The target is glutaredoxin from Actinomycetes.

Target sequence: MPMTQPTHRRQVELLTRDGCAICLRVHAQLAELAGELDFDLVSTDVDVAASAGNAQLRAEFGDRLPVILLDGREHSYWEVDEPRLRADLAS

Starting nanobody, numbered sequentially along its chain: EVQLVESGGGLVQPGGSLTLSCAASGSVFSINFAAWYRQAPGKKRELVAGIASSGYIYYMDSVKGRFTISRDNAKNSVYLQMNSLRAEDTAVYYCAADIRLDGGTGRFYLYWGQGTLVTVSS

Co-folded model of the target and the binder:
């Protein structure tokens, strides 16, 4: 019987820019955590988004990339606040 | 329906070379970051090398000068040339890529391959 299974996985979004070494390291850390903490990781390149008609992310966050969002709200920038992320995903 | 498929792993002697390949198939508009990770038994998975769409490249310290990451955007493929292999390079190697599925949002979704085993042993 096909059953609609709700997707309960939380989403962490990484705001990023091409050519950013810190962004690569933060991405790698989040990728490892996604398996452990059971969240989906989505990355948004703010320059690509601006070219596609959404410049708001670049305007708001472009001077402090990388930025980590949890449920659409800024959670940290430049680094993962791992203890707080673990606590927030547990709630 | 996007899949990453690694190949090129195998058994090799210390000092030897291997080329790992990773091909993305399915509805791929573009690839942003692509990377190779490795996981040895009993250890955490670690980033080995990464390459951005701009061509920016990262290597972990222990592989610098021995490994070369490259990409071929026309083939949606990522490569890791591994030279001067050592026993400590023995691991399952995983390809990972942030993949854009269409031109609309600037969002990239993380995909992983199933891994390819590299064994460096006399």
């Amino acid at each position: 019987m096909p059953m609609t299974q709700p997707t309960h996985r939380r989403q962490v979004e990484l705001l990023t820019r091409d050519g950013c070494a810190i962004c690569l390291r933060v991405h790698a850390q989040l990728a490892e955590l996604a398996g452990e903490l059971d969240f989906d990781l989505v990355s948004t390149d703010v320059d690509v988004a601006a070219s596609a008609g959404n410049a708001q992310l670049r305007a708001e966050f472009g001077d402090r990339l990388p930025v980590i969002l949890l449920d659409g709200r800024e959670h940290s920038y430049w680094e993962v606040d791992e203890p707080r992320l673990r606590a927030d995903l547990a709630s | 329906e996007v899949q990453l498929v690694e190949s090129g792993g195998g058994l090799v002697q210390p000092g030897g070379s291997l080329t790992l390949s990773c091909a993305a198939s399915g509805s791929v508009f573009s690839i942003n970051f692509a990377a190779w990770y490795r996981q040895a038994p009993g250890k955490k998975r670690e980033l080995v090398a990464g390459i951005a769409s701009s061509g920016y490249i990262y290597y972990m310290d222990s592989v610098k000068g021995r490994f070369t990451i490259s990409r071929d955007n026309a083939k949606n493929s990522v490569y890791l040339q591994m030279n001067s292999l050592r026993a400590e390079d023995t691991a399952v190697y995983y390809c990972a890529a942030d993949i854009r599925l269409d031109g609309g949002t600037g969002r990239f979704y993380l995909y992983w391959g199933q891994g390819t085993l590299v064994t460096v042993s006399s």

Every structure and outcome here comes from computational prediction, and none has been measured in an experiment.

## Design 1

What does F33E/L110V, in the binder's CDR1 and CDR3, do to the starting nanobody?

Result: It is predicted to be severely damaging. Binder F33 and L110 lie against target L24 and A31, and the variant cannot be placed reliably. Lost hydrophobic packing at either site could be responsible. The starting nanobody remains the reference, the best design so far and the basis for each new change.

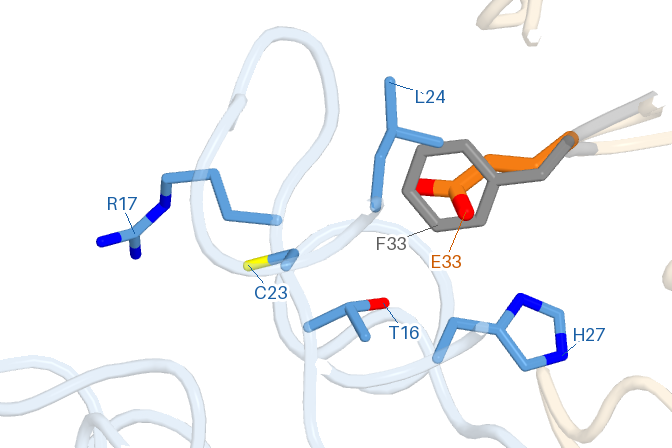
F33E near target L24 and H27, with the old side chain gray, the new one orange and target residues blue. The close-ups each come from a single predicted structure, whose polar contacts are dashed; some don't hold up in repeat predictions, and the text doesn't count them.

## Design 2

How does L110R, a positive charge in CDR3, fare?

Result: The prediction is again severely damaging. Leucine's contact with target A31 gives way to an uncertain pose, suggesting that a long, charged side chain fits this nonpolar spot poorly.

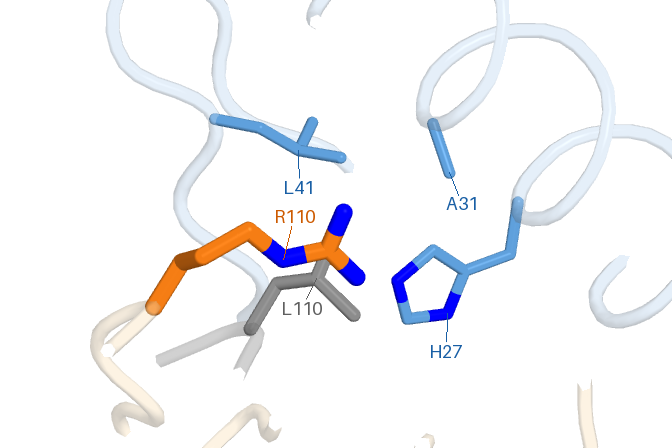
L110R beside target H27, A31 and L41.

## Design 3

What happens when F108K swaps a CDR3 ring for lysine?

Result: This is predicted to be highly damaging. Binder F108 forms a backbone-to-backbone hydrogen bond with target S43. Lysine has the same backbone atoms, yet no dependable complex emerges, so the side chain probably matters too.

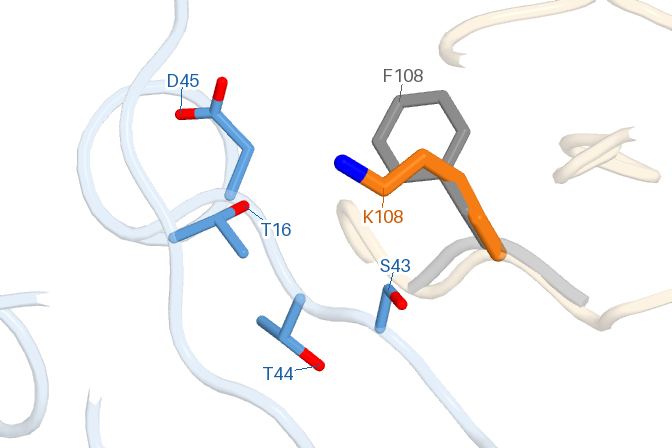
F108K near target S43, T44 and D45.

## Design 4

What follows from D98N, which neutralizes a CDR3 acid?

Result: The change is predicted to be damaging. Like aspartate, asparagine hydrogen-bonds to target H27 and S43 and rests against H27. The contacts do not explain the loss, though a charged carboxylate may be a better partner for histidine.

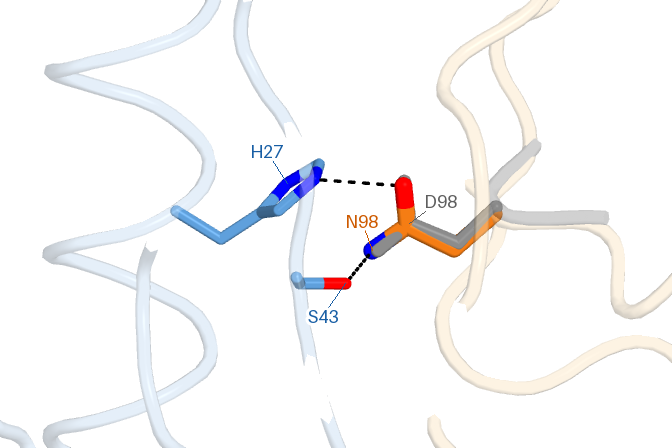
D98N with target H27 and S43.

## Design 5

What does G106T do by giving a CDR3 glycine a side chain?

Result: It is predicted to be tolerated, with little difference either way. Glycine's backbone hydrogen bond to target D45 is exchanged for packing against target V48 and A49, apparently an even trade. The change is not kept.

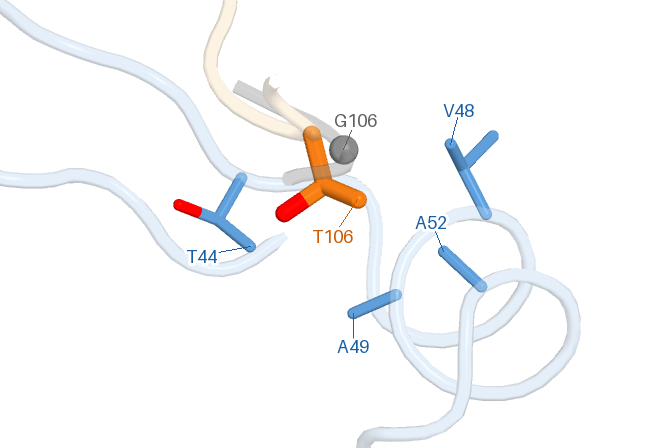
G106T near target V48, A49 and A52.

## Design 6

How does CDR3 respond to the adjacent changes F108E/Y109F?

Result: Together they are predicted to be severely damaging. In the reference, binder F108 pairs with the backbone of target S43, and Y109 leans on target V42. The variant has no reliable pose, and the effects of the new acid and the missing hydroxyl cannot be separated.

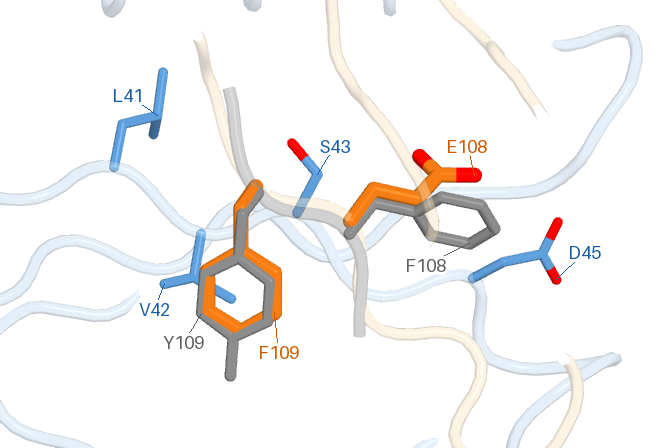
F108E/Y109F along target L41, V42 and S43.

## Design 7

What comes of S53G, which removes a CDR2 hydroxyl?

Result: The removal is predicted to be tolerated. Serine hydrogen-bonds to target D18, whereas glycine only grazes it, so this bond seems dispensable. The reference stays the same.

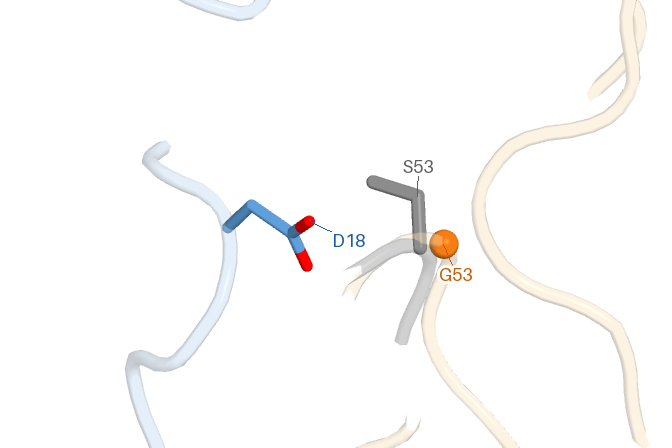
S53G next to target D18.

## Design 8

What if R100F/F108N adds one CDR3 ring and removes another?

Result: The pair is predicted to be very damaging. Binder R100 only brushes target V48, while F108 bonds to target S43. No trustworthy pose remains. Losing F108 is a plausible cause given F108K, but this design does not isolate it.

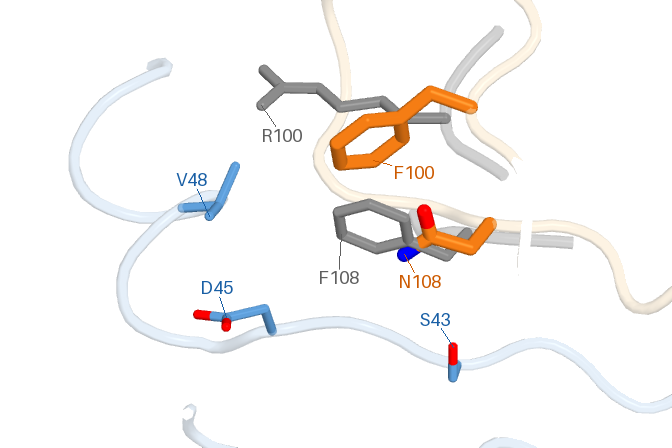
R100F/F108N near target S43, D45 and V48.

## Design 9

How does G106V/R107G, which shifts a CDR3 glycine along by one, compare?

Result: It is predicted to be damaging. Valine trades the backbone bond with target D45 for contact with target V48 and A49, while glycine gives up arginine's packing on target V42. Binder F108 settles against target S43, and binder S54 loses a hydrogen bond to target D18. Either change could account for the decline.

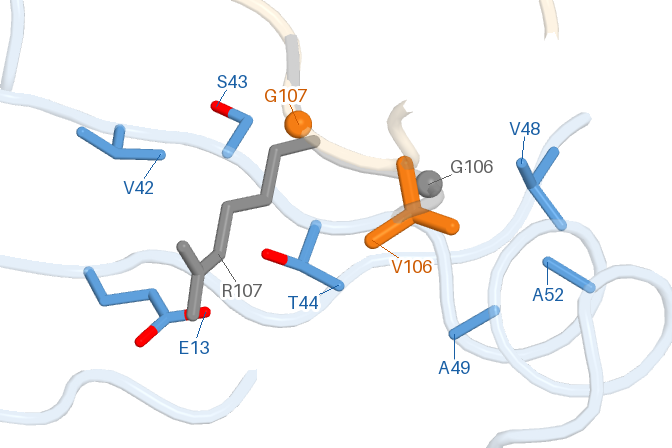
G106V/R107G with target V42, V48 and A49.

## Design 10

What is the effect of N32H/A52G, in CDR1 and CDR2?

Result: This combination is predicted to be advantageous and becomes the reference. Asparagine hardly reaches target T16 and D18, but histidine packs against target D18 and D45 and hydrogen-bonds to D45. Binder position 52 only skims D18 either way, and F108 gains contact with target V48. A larger donor plausibly suits these two acids, although the two changes act together here.

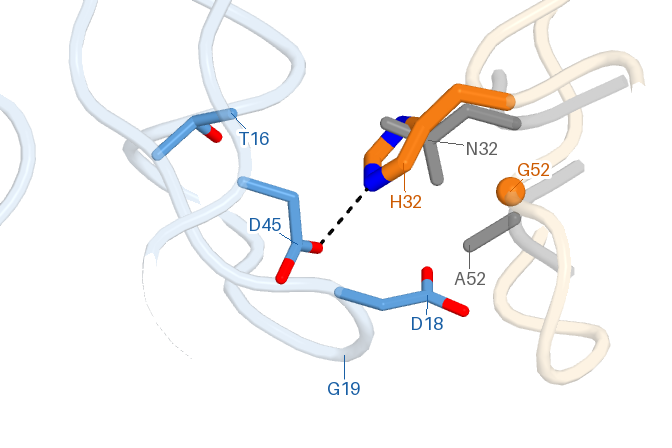
N32H/A52G near target T16, D18 and D45.

## Design 11

What happens when H32N/L110H restores the CDR1 asparagine and puts histidine in CDR3?

Result: A damaging effect is predicted. Binder position 32 loses its hydrogen bond and packing at the two acids. H110 keeps leucine's contacts with target A31 and L41 and adds a backbone bond to L41, while binder Y37 and Y56 lose contact with target A28 and A21. This fits a useful role for H32, though L110H may carry its own cost.

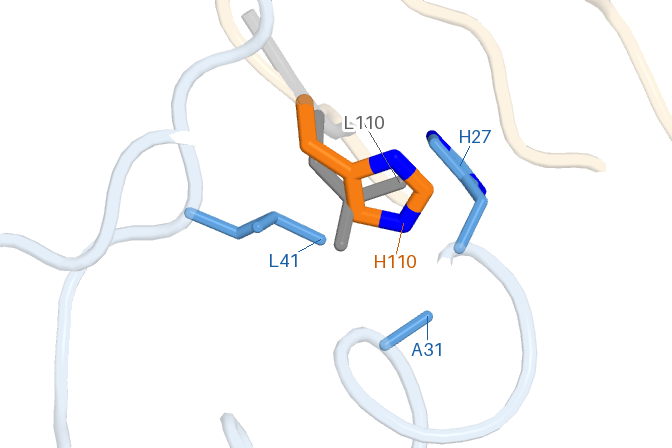
L110H beside target H27, A31 and L41.

## Design 12

What does G106V do on its own?

Result: It is predicted to be advantageous and is carried forward. Valine replaces the backbone bond to target D45 with packing on target V48 and A49, a nonpolar patch that probably suits its methyl groups. Binder L47 gains contact with target L24, although H32 and S53 lose interactions with target D18, and Y37 with target A28. This points toward R107G as the liability in design 9, though the backgrounds differ.

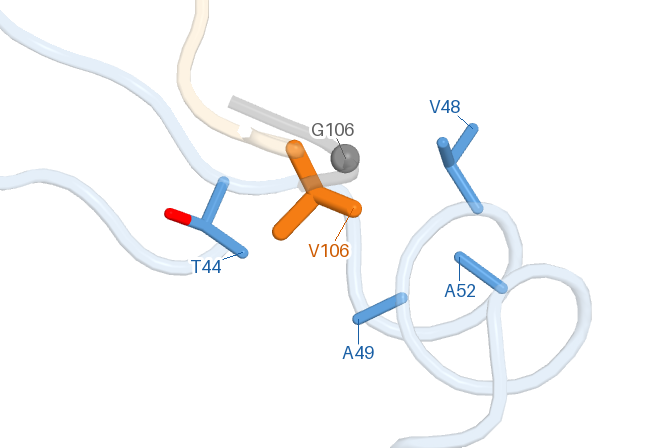
G106V near target V48, A49 and A52.

## Design 13

Does I57T, a smaller and more polar CDR2 residue, make a difference?

Result: It is predicted to be tolerated, with no clear gain, and is not kept. Neither residue touches the target consistently, and the contacts that shift elsewhere have little net effect.

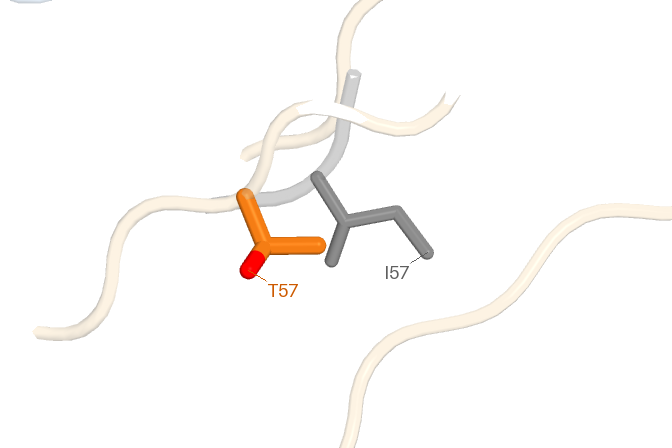
I57T, with no target residue close enough to be drawn.

## Design 14

What if D98I makes that CDR3 position hydrophobic?

Result: This is predicted to be severely damaging. Aspartate rests against target H27 and hydrogen-bonds to it. Isoleucine's side chain cannot make that bond, which may be why the variant finds no convincing pose.

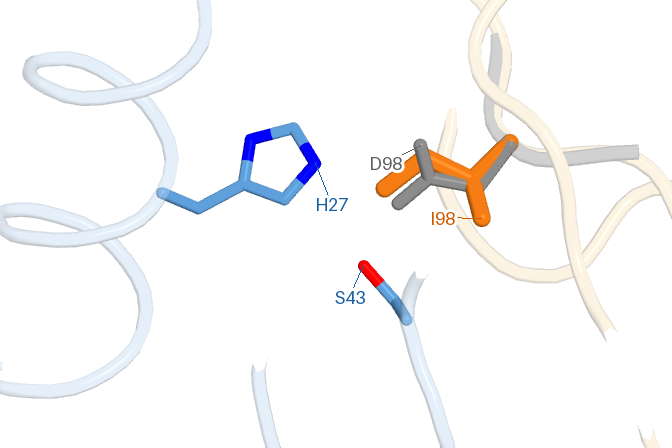
D98I laid onto the earlier design's pose, near target H27 and S43.

## Design 15

How does the CDR3 charge reversal R100E fare?

Result: The reversal is predicted to be advantageous and joins the reference. Arginine only grazes target V48, and glutamate has no steady partner, so the benefit appears indirect. Binder Y56 gains packing on target D18, V106 a backbone hydrogen bond to target T44, and Y109 a hydrogen bond to target Q11, while L47 leaves target A28. The loop may sit differently.

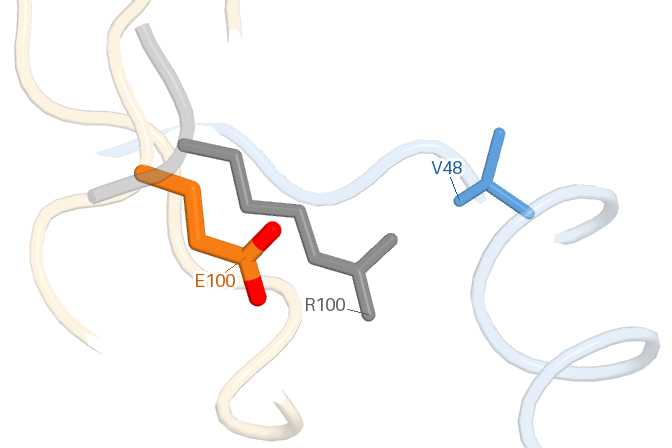
R100E near target V48.

## Design 16

What follows when F108G removes the side chain entirely?

Result: It is predicted to be highly damaging. Glycine could in principle keep the backbone bond to target S43, but the binder can no longer be placed with confidence. The ring may help hold CDR3 in shape.

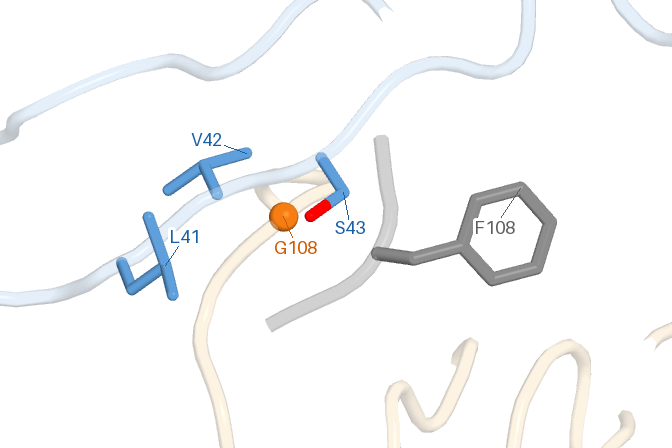
F108G laid onto the earlier design's pose, beside target L41, V42 and S43.

## Design 17

What about F108L, which keeps the position hydrophobic?

Result: This too is predicted to be severely damaging. The backbone bond to target S43 survives, but binder H32 loses its bond and packing with target D45, and Y56 loses contact with target D18. Hydrophobicity alone seems insufficient, and phenylalanine's size or flat shape may support the surrounding interface.

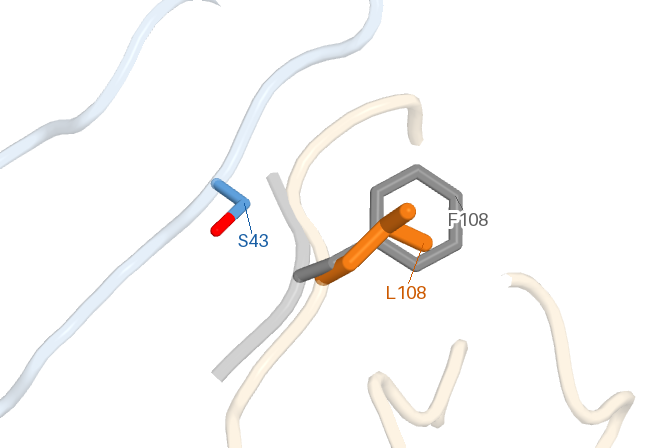
F108L beside target S43.

## Design 18

How does D98S/V106L, shortening one CDR3 side chain and lengthening another, compare?

Result: The pair is predicted to be very damaging. Serine still hydrogen-bonds to target H27 but no longer packs against it. Leucine still touches target V48 and A49 but loses the backbone bond to T44. Other contacts rearrange, including loss of the salt bridge from framework R45 to target E32. Neither change can be blamed alone.

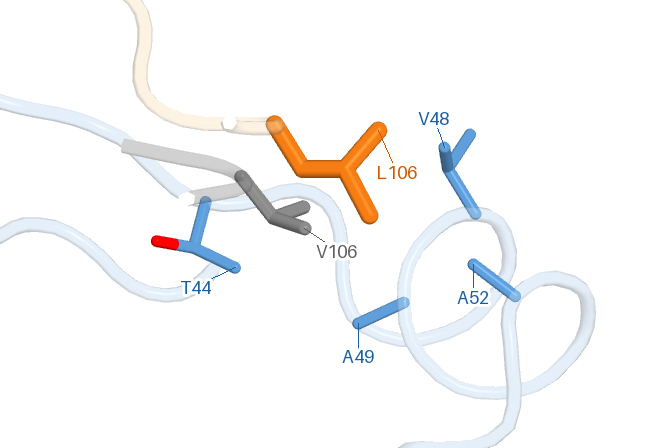
V106L near target T44, V48 and A49.

## Design 19

What does Y58R do by replacing a CDR2 ring with a charged chain?

Result: A severely damaging effect is predicted. Both residues lie against target L24, though a ring may cover leucine better. Binder F108 gains contact with target V48, but R45 loses its salt bridge to target E32 and Y56 its packing on target D18, so the cost may be partly indirect.

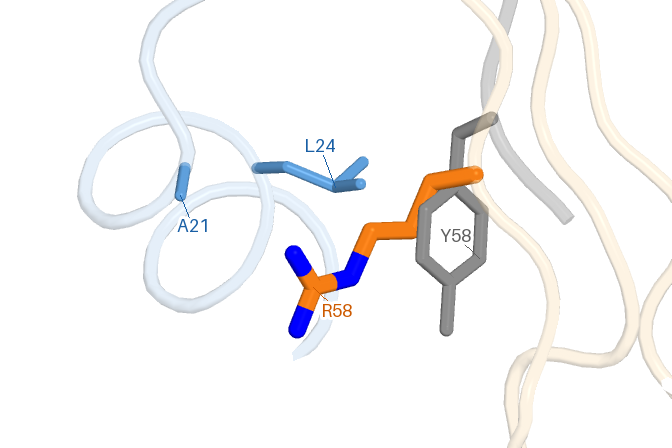
Y58R near target A21 and L24.

## What the predictions favor

The best design carries N32H/A52G/R100E/G106V, a set predicted to be strongly advantageous over the start.

Its sequence: EVQLVESGGGLVQPGGSLTLSCAASGSVFSIHFAAWYRQAPGKKRELVAGIGSSGYIYYMDSVKGRFTISRDNAKNSVYLQMNSLRAEDTAVYYCAADIELDGGTVRFYLYWGQGTLVTVSS

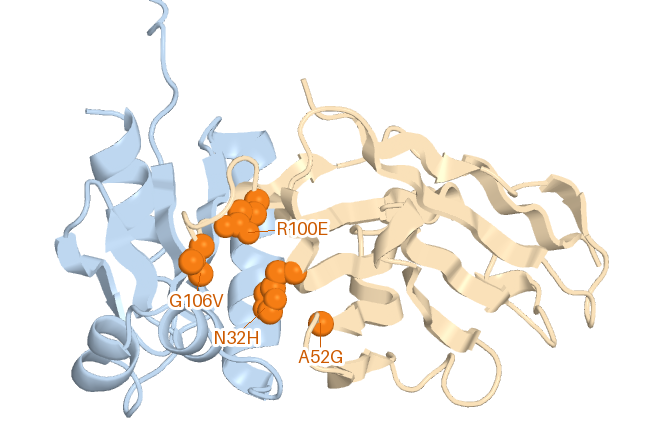
The final complex, with the target pale blue, the binder pale orange and side chains that differ from the start as orange spheres.

The predictions favor a CDR3 that runs along the target strand from L41 to T44, making backbone hydrogen bonds through binder V106, F108 and L110. Side chains matter there too: valine at 106 for target V48 and A49, phenylalanine at 108, and leucine at 110 for target A31 and L41. Binder R107 and Y109 cover target V42 and bond to Q11, with R107 also forming a salt bridge to target E13.

Around that strand, the models favor binder D98 facing target H27, and H32, introduced alongside G52, facing target D45. Binder F33, L47 and Y58 supply hydrophobic cover for target L24, while S54 and Y56 meet target D18. Glutamate is preferred to arginine at binder position 100 despite making no steady contact, and S53G and I57T are tolerated.

The changes to avoid are replacing binder F108, even with leucine, removing the acid at 98, and placing arginine at 58 or 110.